Q: What surface of the target does this binder cover?

A: It covers several strands of a YdhG-like domain-containing protein from Bacilli, along with neighbouring loops and part of a helix. All structures and effects on binding here are a model's predictions, plausible but unmeasured.

Q: The target sequence is: MKTFQDYIETIDDMTHRRQFEEVIEWINKNYPDLDRVIKWNSPMYTMDDTFILGIDSAKKHMSISPEGKTMGIFKEEVEQAGYSQTNGLFRIKYSETVDYDLLKKMIDYNVEDKKGYEKFWR

The binder, a nanobody, starts as: QLQLVESGGGLVQAGGSMRLSCAASGFISRLYMGWHRQAPGKQRELVAKIEYSTPTYDDSVKGRFTISRDNTKNTVYLQMNSLKVEDTAVYYCAAFRNFFGELTLYWGQGTQVTVSS

How are the trials compared?

A: Each makes swaps in the binder's best version so far, the parent sequence, and is judged against it. Numbering runs sequentially along each chain, not by an antibody scheme.

Q: Gly26 in CDR1 grazes target Asp12, while Phe99 in CDR3 lies against target Ser42, Gly54, Ile55, Asp56, Ser63 and Leu89. Do G26L and F99Y disrupt association?

A: Yes, predicted association is severely disrupted, leaving no reliable placement. The added hydroxyl may fit poorly against the strands, though either swap could be responsible.

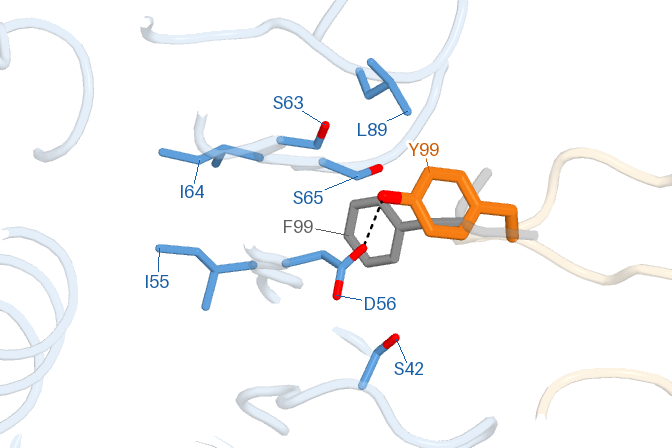
F99Y, with the old side chain gray, the new one orange, and target residues including Ser42, Asp56 and Leu89 blue. Only one of the repeated predictions is pictured each time, with dashes for its possible hydrogen bonds; the text goes by what most predictions agree on, which may be fewer bonds.

Q: Leu31 in CDR1 brushes target Asn41. Does L31Q with F99Y leave binding unchanged?

A: No, predicted binding falls sharply, and the pose is again uncertain. Suspicion falls on the shared Tyr99, although neither trial isolates it.

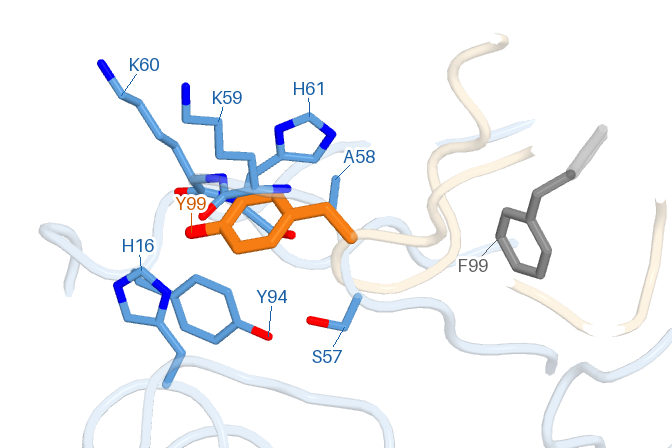
F99Y, with the variant laid onto the parent's pose and target residues including Ser57, Lys59 and His61.

Q: In CDR3, Phe100 meets target Met44, Phe51, Ser65 and Trp121. Binder Glu102 hydrogen-bonds to target His61 and Ser63, touches Leu89 and forms a salt bridge with Arg91. Were the binder to carry F100H and E102A, how would it fare?

A: Likely far worse than the parent sequence, with no dependable pose. Losing hydrophobic packing, a charge pair or both could explain it.

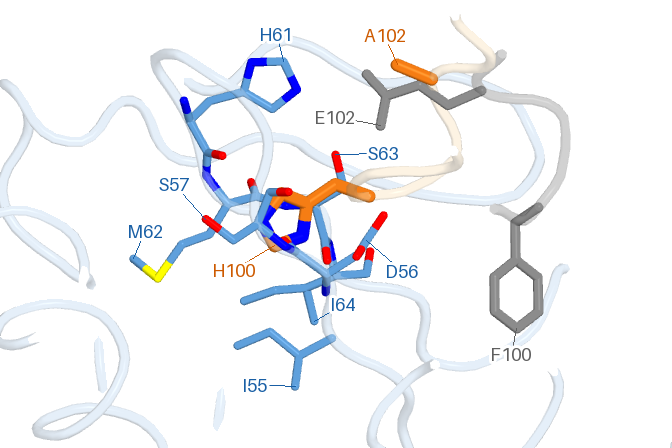
F100H and E102A laid onto the parent's pose, with target Asp56, His61 and Ser63.

Q: Ser29 in CDR1 bonds through its backbone to target Asn41. Arg97 in CDR3 hydrogen-bonds to target Ser42 and the Asn41 backbone, and pairs with Asp56. Do S29R and R97F improve affinity?

A: No, predicted affinity drops steeply, and the binder cannot be placed reliably. Phenylalanine cannot replace arginine's polar bonds, a plausible cause, though Arg29 may contribute.

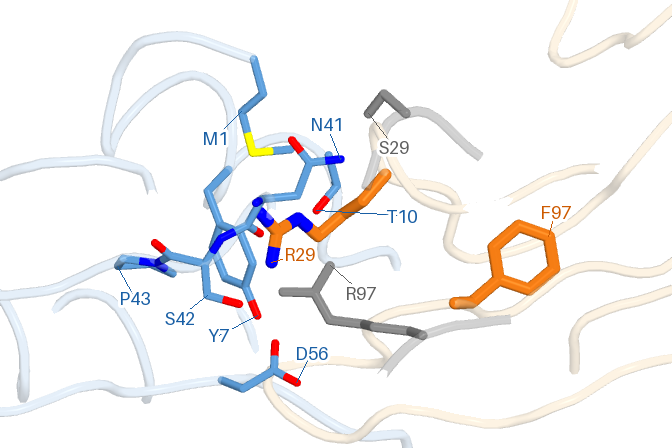
R97F and S29R laid onto the parent's pose, with target Asn41, Ser42 and Asp56.

Q: Tyr52 in CDR2 rests against target Trp40 and Asn41 and hydrogen-bonds to their backbone. Does Y52E disrupt association?

A: No, association is predicted to improve, and Y52E enters the parent sequence. Glu52 keeps only a contact with target Asn41, so the contacts do not explain the gain.

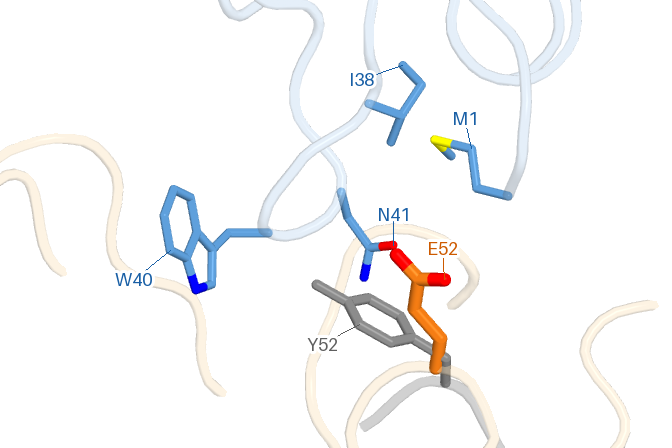
Y52E beside target Trp40 and Asn41.

Q: In this parent, Phe27 in CDR1 touches target Asp12, and Glu52 touches target Asn41. Do F27W and E52D leave binding unchanged?

A: Yes, predicted binding is about the same, so neither is kept. Trp27 meets target Thr10 and hydrogen-bonds to Asp12, while binder Asp52 bonds to target Asn41. New hydrogen bonds may merely replace bonds to water.

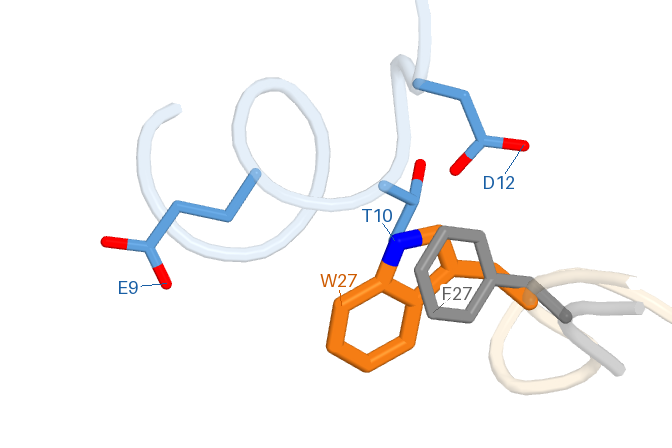
F27W beside target Glu9, Thr10 and Asp12.

Q: Arg30 in CDR1 lies along target Tyr7 and Thr10, hydrogen-bonding to both and to the Ser57 backbone. Binder Glu52 still meets target Asn41. How would R30W with E52H fare?

A: Likely worse than the parent sequence. The binder shifts, Trp30 meets target Trp40, and His52 has no stable partner. New contacts from binder Gln1 and Phe27 apparently fail to compensate, and the two swaps' effects cannot be separated.

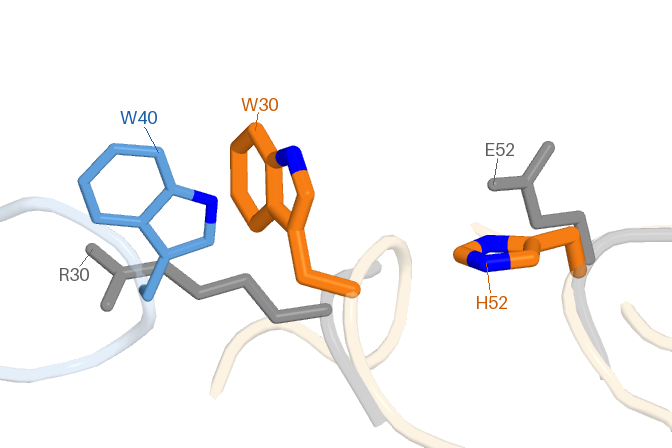
R30W and E52H with target Trp40, the old binder laid onto the new pose.

Q: Tyr32 in CDR1 skims target Trp40 and Asn41. Does Y32F improve affinity when paired with R30H, which replaces that same hydrogen-bonding arginine?

A: No, predicted affinity is steady, and the parent stays. His30 touches only target Thr10, Phe32 settles against target Trp40 and Asn41, and binder Phe99 also reaches target Ile64 and Ser65. The arginine's bonds may be dispensable, or offset by this packing.

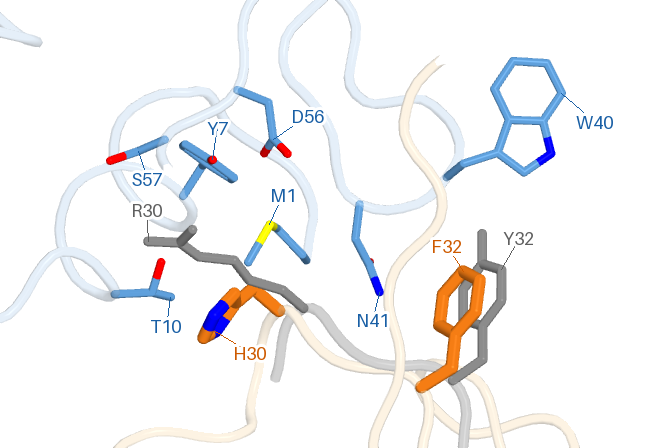
R30H and Y32F with target Tyr7, Thr10, Trp40 and Asn41.

Q: Do Y32Q and F100Y disrupt association, given Tyr32's light contact and Phe100's place against target Met44, Phe51, Ser65 and Trp121?

A: Yes, modelled association suffers badly, with no trustworthy pose. A hydroxyl may be costly in that largely hydrophobic patch, but Gln32 cannot be excluded as a cause.

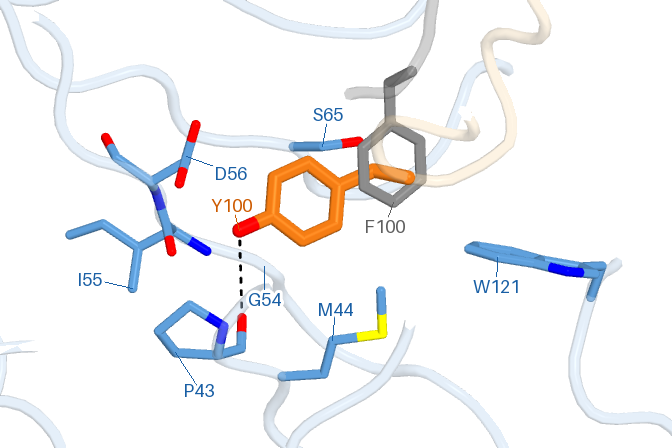
F100Y with target Met44, Ser65 and Trp121.

Q: Ser29 now lightly contacts target Met1, Thr10 and Asn41, while Glu102 engages target Ser63, Leu89 and Arg91. Do S29D and E102T leave binding unchanged?

A: No, computed binding goes far down, and the placement is unclear. Threonine is shorter and uncharged, so a lost salt bridge is one likely contributor.

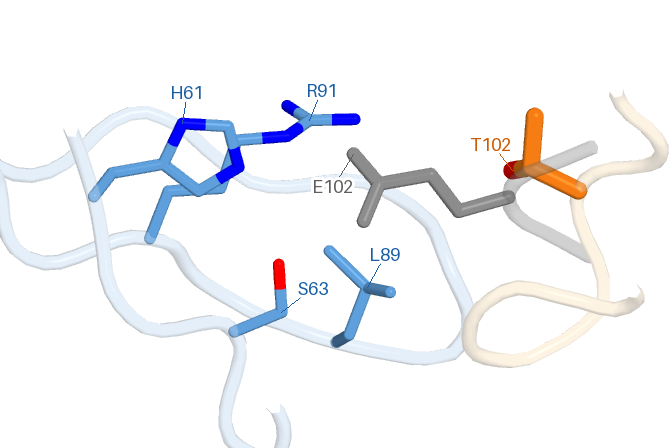
E102T laid onto the parent's pose, with target Ser63, Leu89 and Arg91.

Q: Were the binder to carry S29H alone, replacing that lightly engaged serine, how would it fare?

A: Likely on par with the parent sequence, which is retained. His29 leans on target Thr10, suggesting there is room for a ring but little to gain.

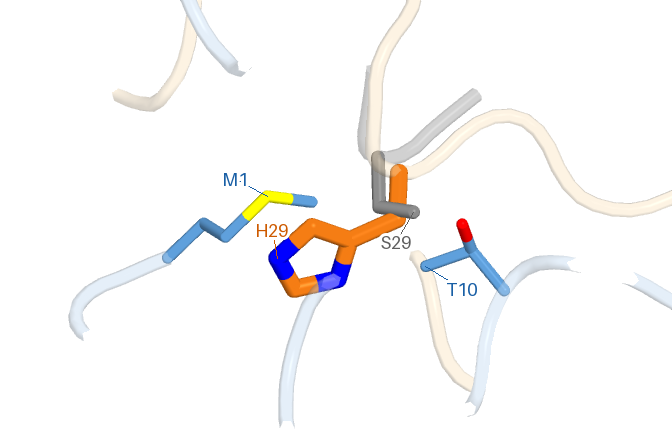
S29H beside target Met1 and Thr10.

Q: Can you tell me whether Y32H, at the tyrosine skimming target Trp40 and Asn41, improves affinity?

A: No, expected affinity holds steady, and the swap is dropped. His32 touches the same pair just as lightly. Binder Glu52 gains hydrogen bonds to their backbone without evident benefit.

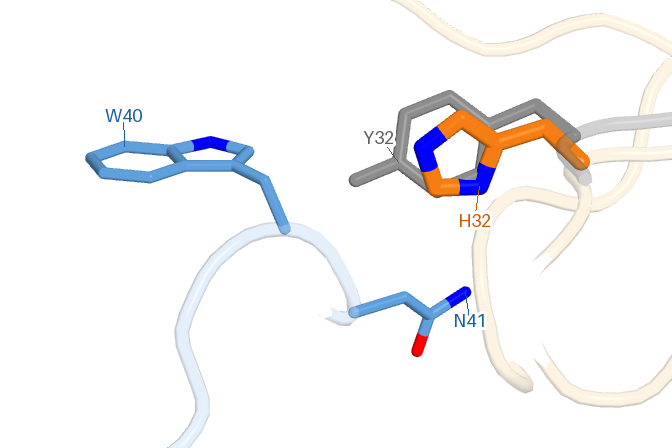
Y32H beside target Trp40 and Asn41.

Q: Glu52 contacts target Asn41, and Glu102 pairs with target Arg91. Do E52L and E102S disrupt association?

A: Yes, predicted association is greatly weakened, and no clear pose emerges. Serine cannot form the salt bridge, which may matter, although both acids disappear together.

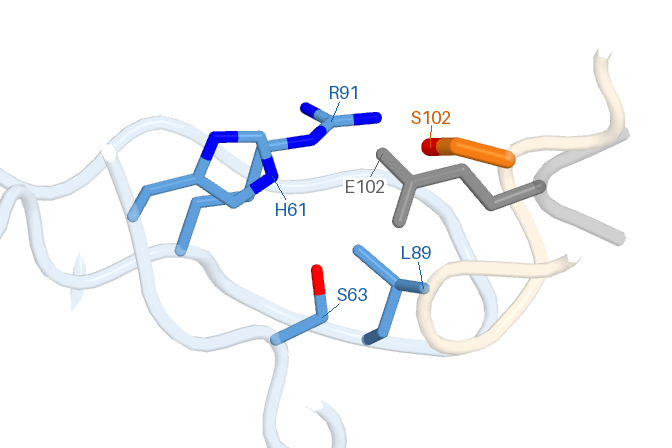
E102S laid onto the parent's pose, with target Ser63, Leu89 and Arg91.

Q: Does F99S, removing the ring that lies across the target's strands, leave binding unchanged?

A: No, predicted binding goes down. Ser99 hydrogen-bonds to target Asp56, but binder Phe100 trades target Trp121 for Ser42 and Gly54, and binder Arg97 loses its hydrogen bonds to target Asn41 and Ser42. The ring probably both fills space and keeps its neighbours positioned.

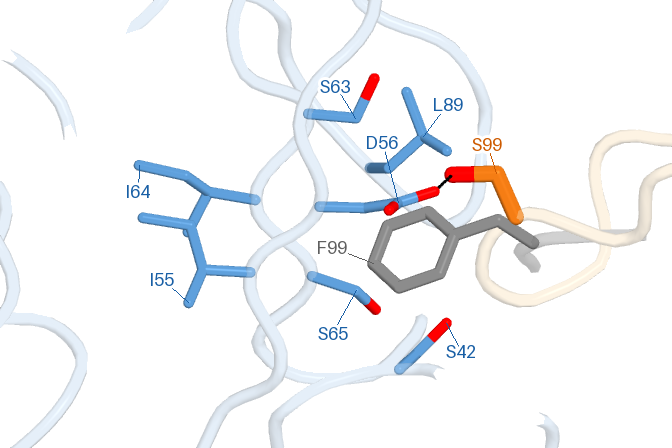
F99S with target Ser42, Asp56 and Leu89.

Q: Arg97 bonds to target Asn41, Ser42 and Asp56. How would a binder with R97H fare?

A: Likely far worse than the parent sequence, with no credible placement. Histidine is shorter and mostly neutral, so this single swap suggests the site needs reach, positive charge or both.

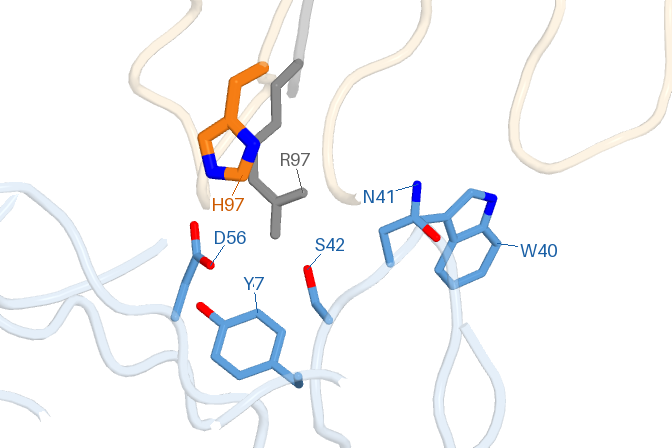
R97H laid onto the parent's pose, with target Asn41, Ser42 and Asp56.

Q: Does F99T, putting a small branched residue in place of the ring on the strands, improve affinity?

A: No, computed affinity drops. The pose shifts, and Thr99 touches only target Leu89. Binder Phe100 again leaves target Trp121 for the vacated surface, and binder Arg97 loses the same hydrogen bonds. Threonine, like serine, seems too small.

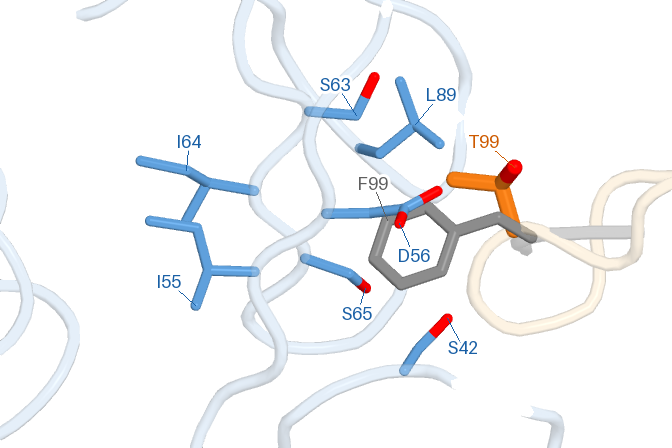
F99T with target Ser42, Ile55 and Leu89.

Q: Do E52Y and E102F, replacing the glutamates that meet target Asn41 and Arg91 respectively, disrupt association?

A: Yes, severely in the prediction, which gives no reliable pose. Tyr52 is compatible with a defined interface in the starting design, so the likelier cause is Phe102, a bulky neutral ring where a charge pair belongs.

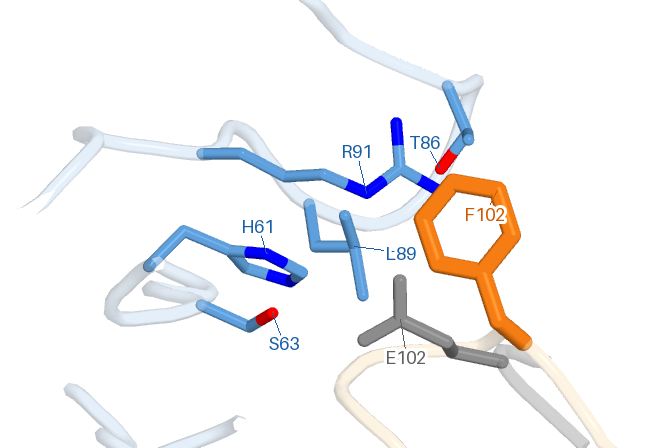
E102F laid onto the parent's pose, with target His61, Leu89 and Arg91.

Q: Leu31 brushes target Asn41, and Arg97 links target Asn41, Ser42 and Asp56. Do L31Y and R97K leave binding unchanged?

A: No, predicted binding goes up, and both join the parent sequence. Lys97 keeps arginine's bonds, fits against target Asp56 and adds a hydrogen bond to the Trp40 backbone. Binder Tyr31 remains peripheral, while Glu52 bonds to the backbone of target Met1. Lysine's compact charged tip may fit better, but neither swap is tested alone.

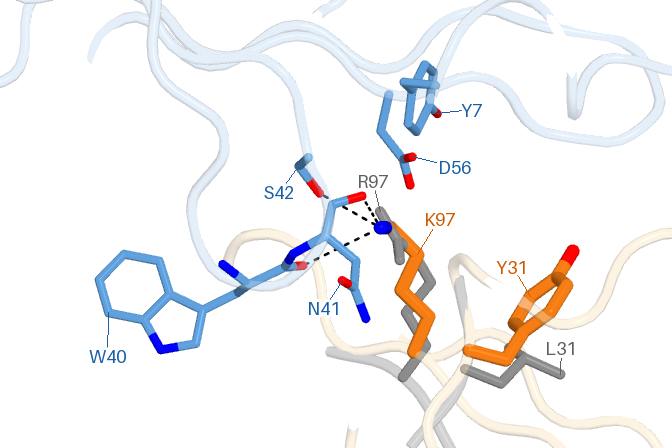
R97K and L31Y with target Trp40, Asn41, Ser42 and Asp56.

Q: Tyr32 still only skims target Trp40 and Asn41. Were this parent to carry Y32N, how would it fare?

A: Likely better than the parent sequence, and the swap is kept. Asn32 just grazes target Asn41, while binder Glu52 loses its bond to target Met1 and Lys97 sits less snugly against target Asp56, keeping the salt bridge. These contacts do not account for the improvement.

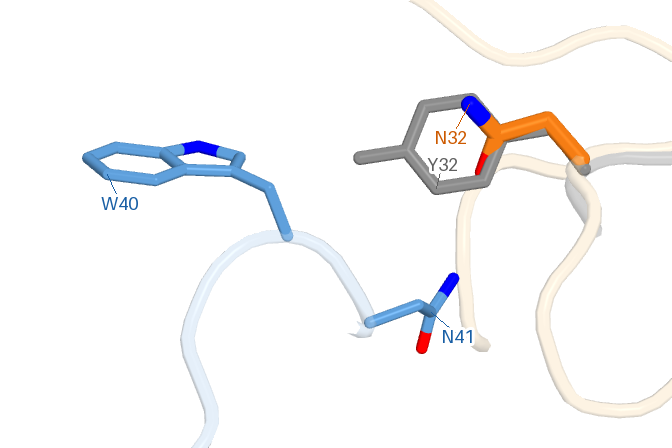
Y32N beside target Trp40 and Asn41.

Q: Which design is best overall?

A: The one carrying L31Y, Y32N, Y52E and R97K. It is predicted to bind far better than the start, with a confidently modelled interface.

Its sequence is: QLQLVESGGGLVQAGGSMRLSCAASGFISRYNMGWHRQAPGKQRELVAKIEESTPTYDDSVKGRFTISRDNTKNTVYLQMNSLKVEDTAVYYCAAFKNFFGELTLYWGQGTQVTVSS

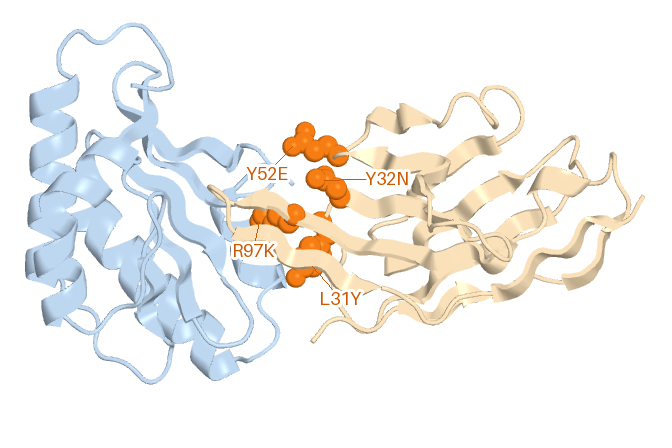
The whole final complex, with the target pale blue, the binder pale orange and side chains that differ from the start as orange spheres.

Q: What does this target want from a binder?

A: The predictions favor a CDR3 with two phenylalanines flanked by opposite charges. Binder Phe99 covers the strands around target Gly54 and Ile55, and Phe100 meets target Met44, Phe51 and Trp121. Binder position 97 suits a long, positive side chain for target Asp56 and Ser42, with lysine in the best design. Binder Glu102 complements target Arg91 and Ser63.

Around that core there is more freedom. Binder Phe27 and Arg30 contact the target's helix at Thr10 and Tyr7, though each can be replaced in some pairings. The predictions favor glutamate at binder position 52 and asparagine at 32 over tyrosine, for reasons the contacts leave open.

They argue against small polar residues at 99 and rings at 97. They also disfavor tyrosine at 99, tyrosine or histidine at 100, and loss of the acid at 102, although those warnings rest on paired swaps.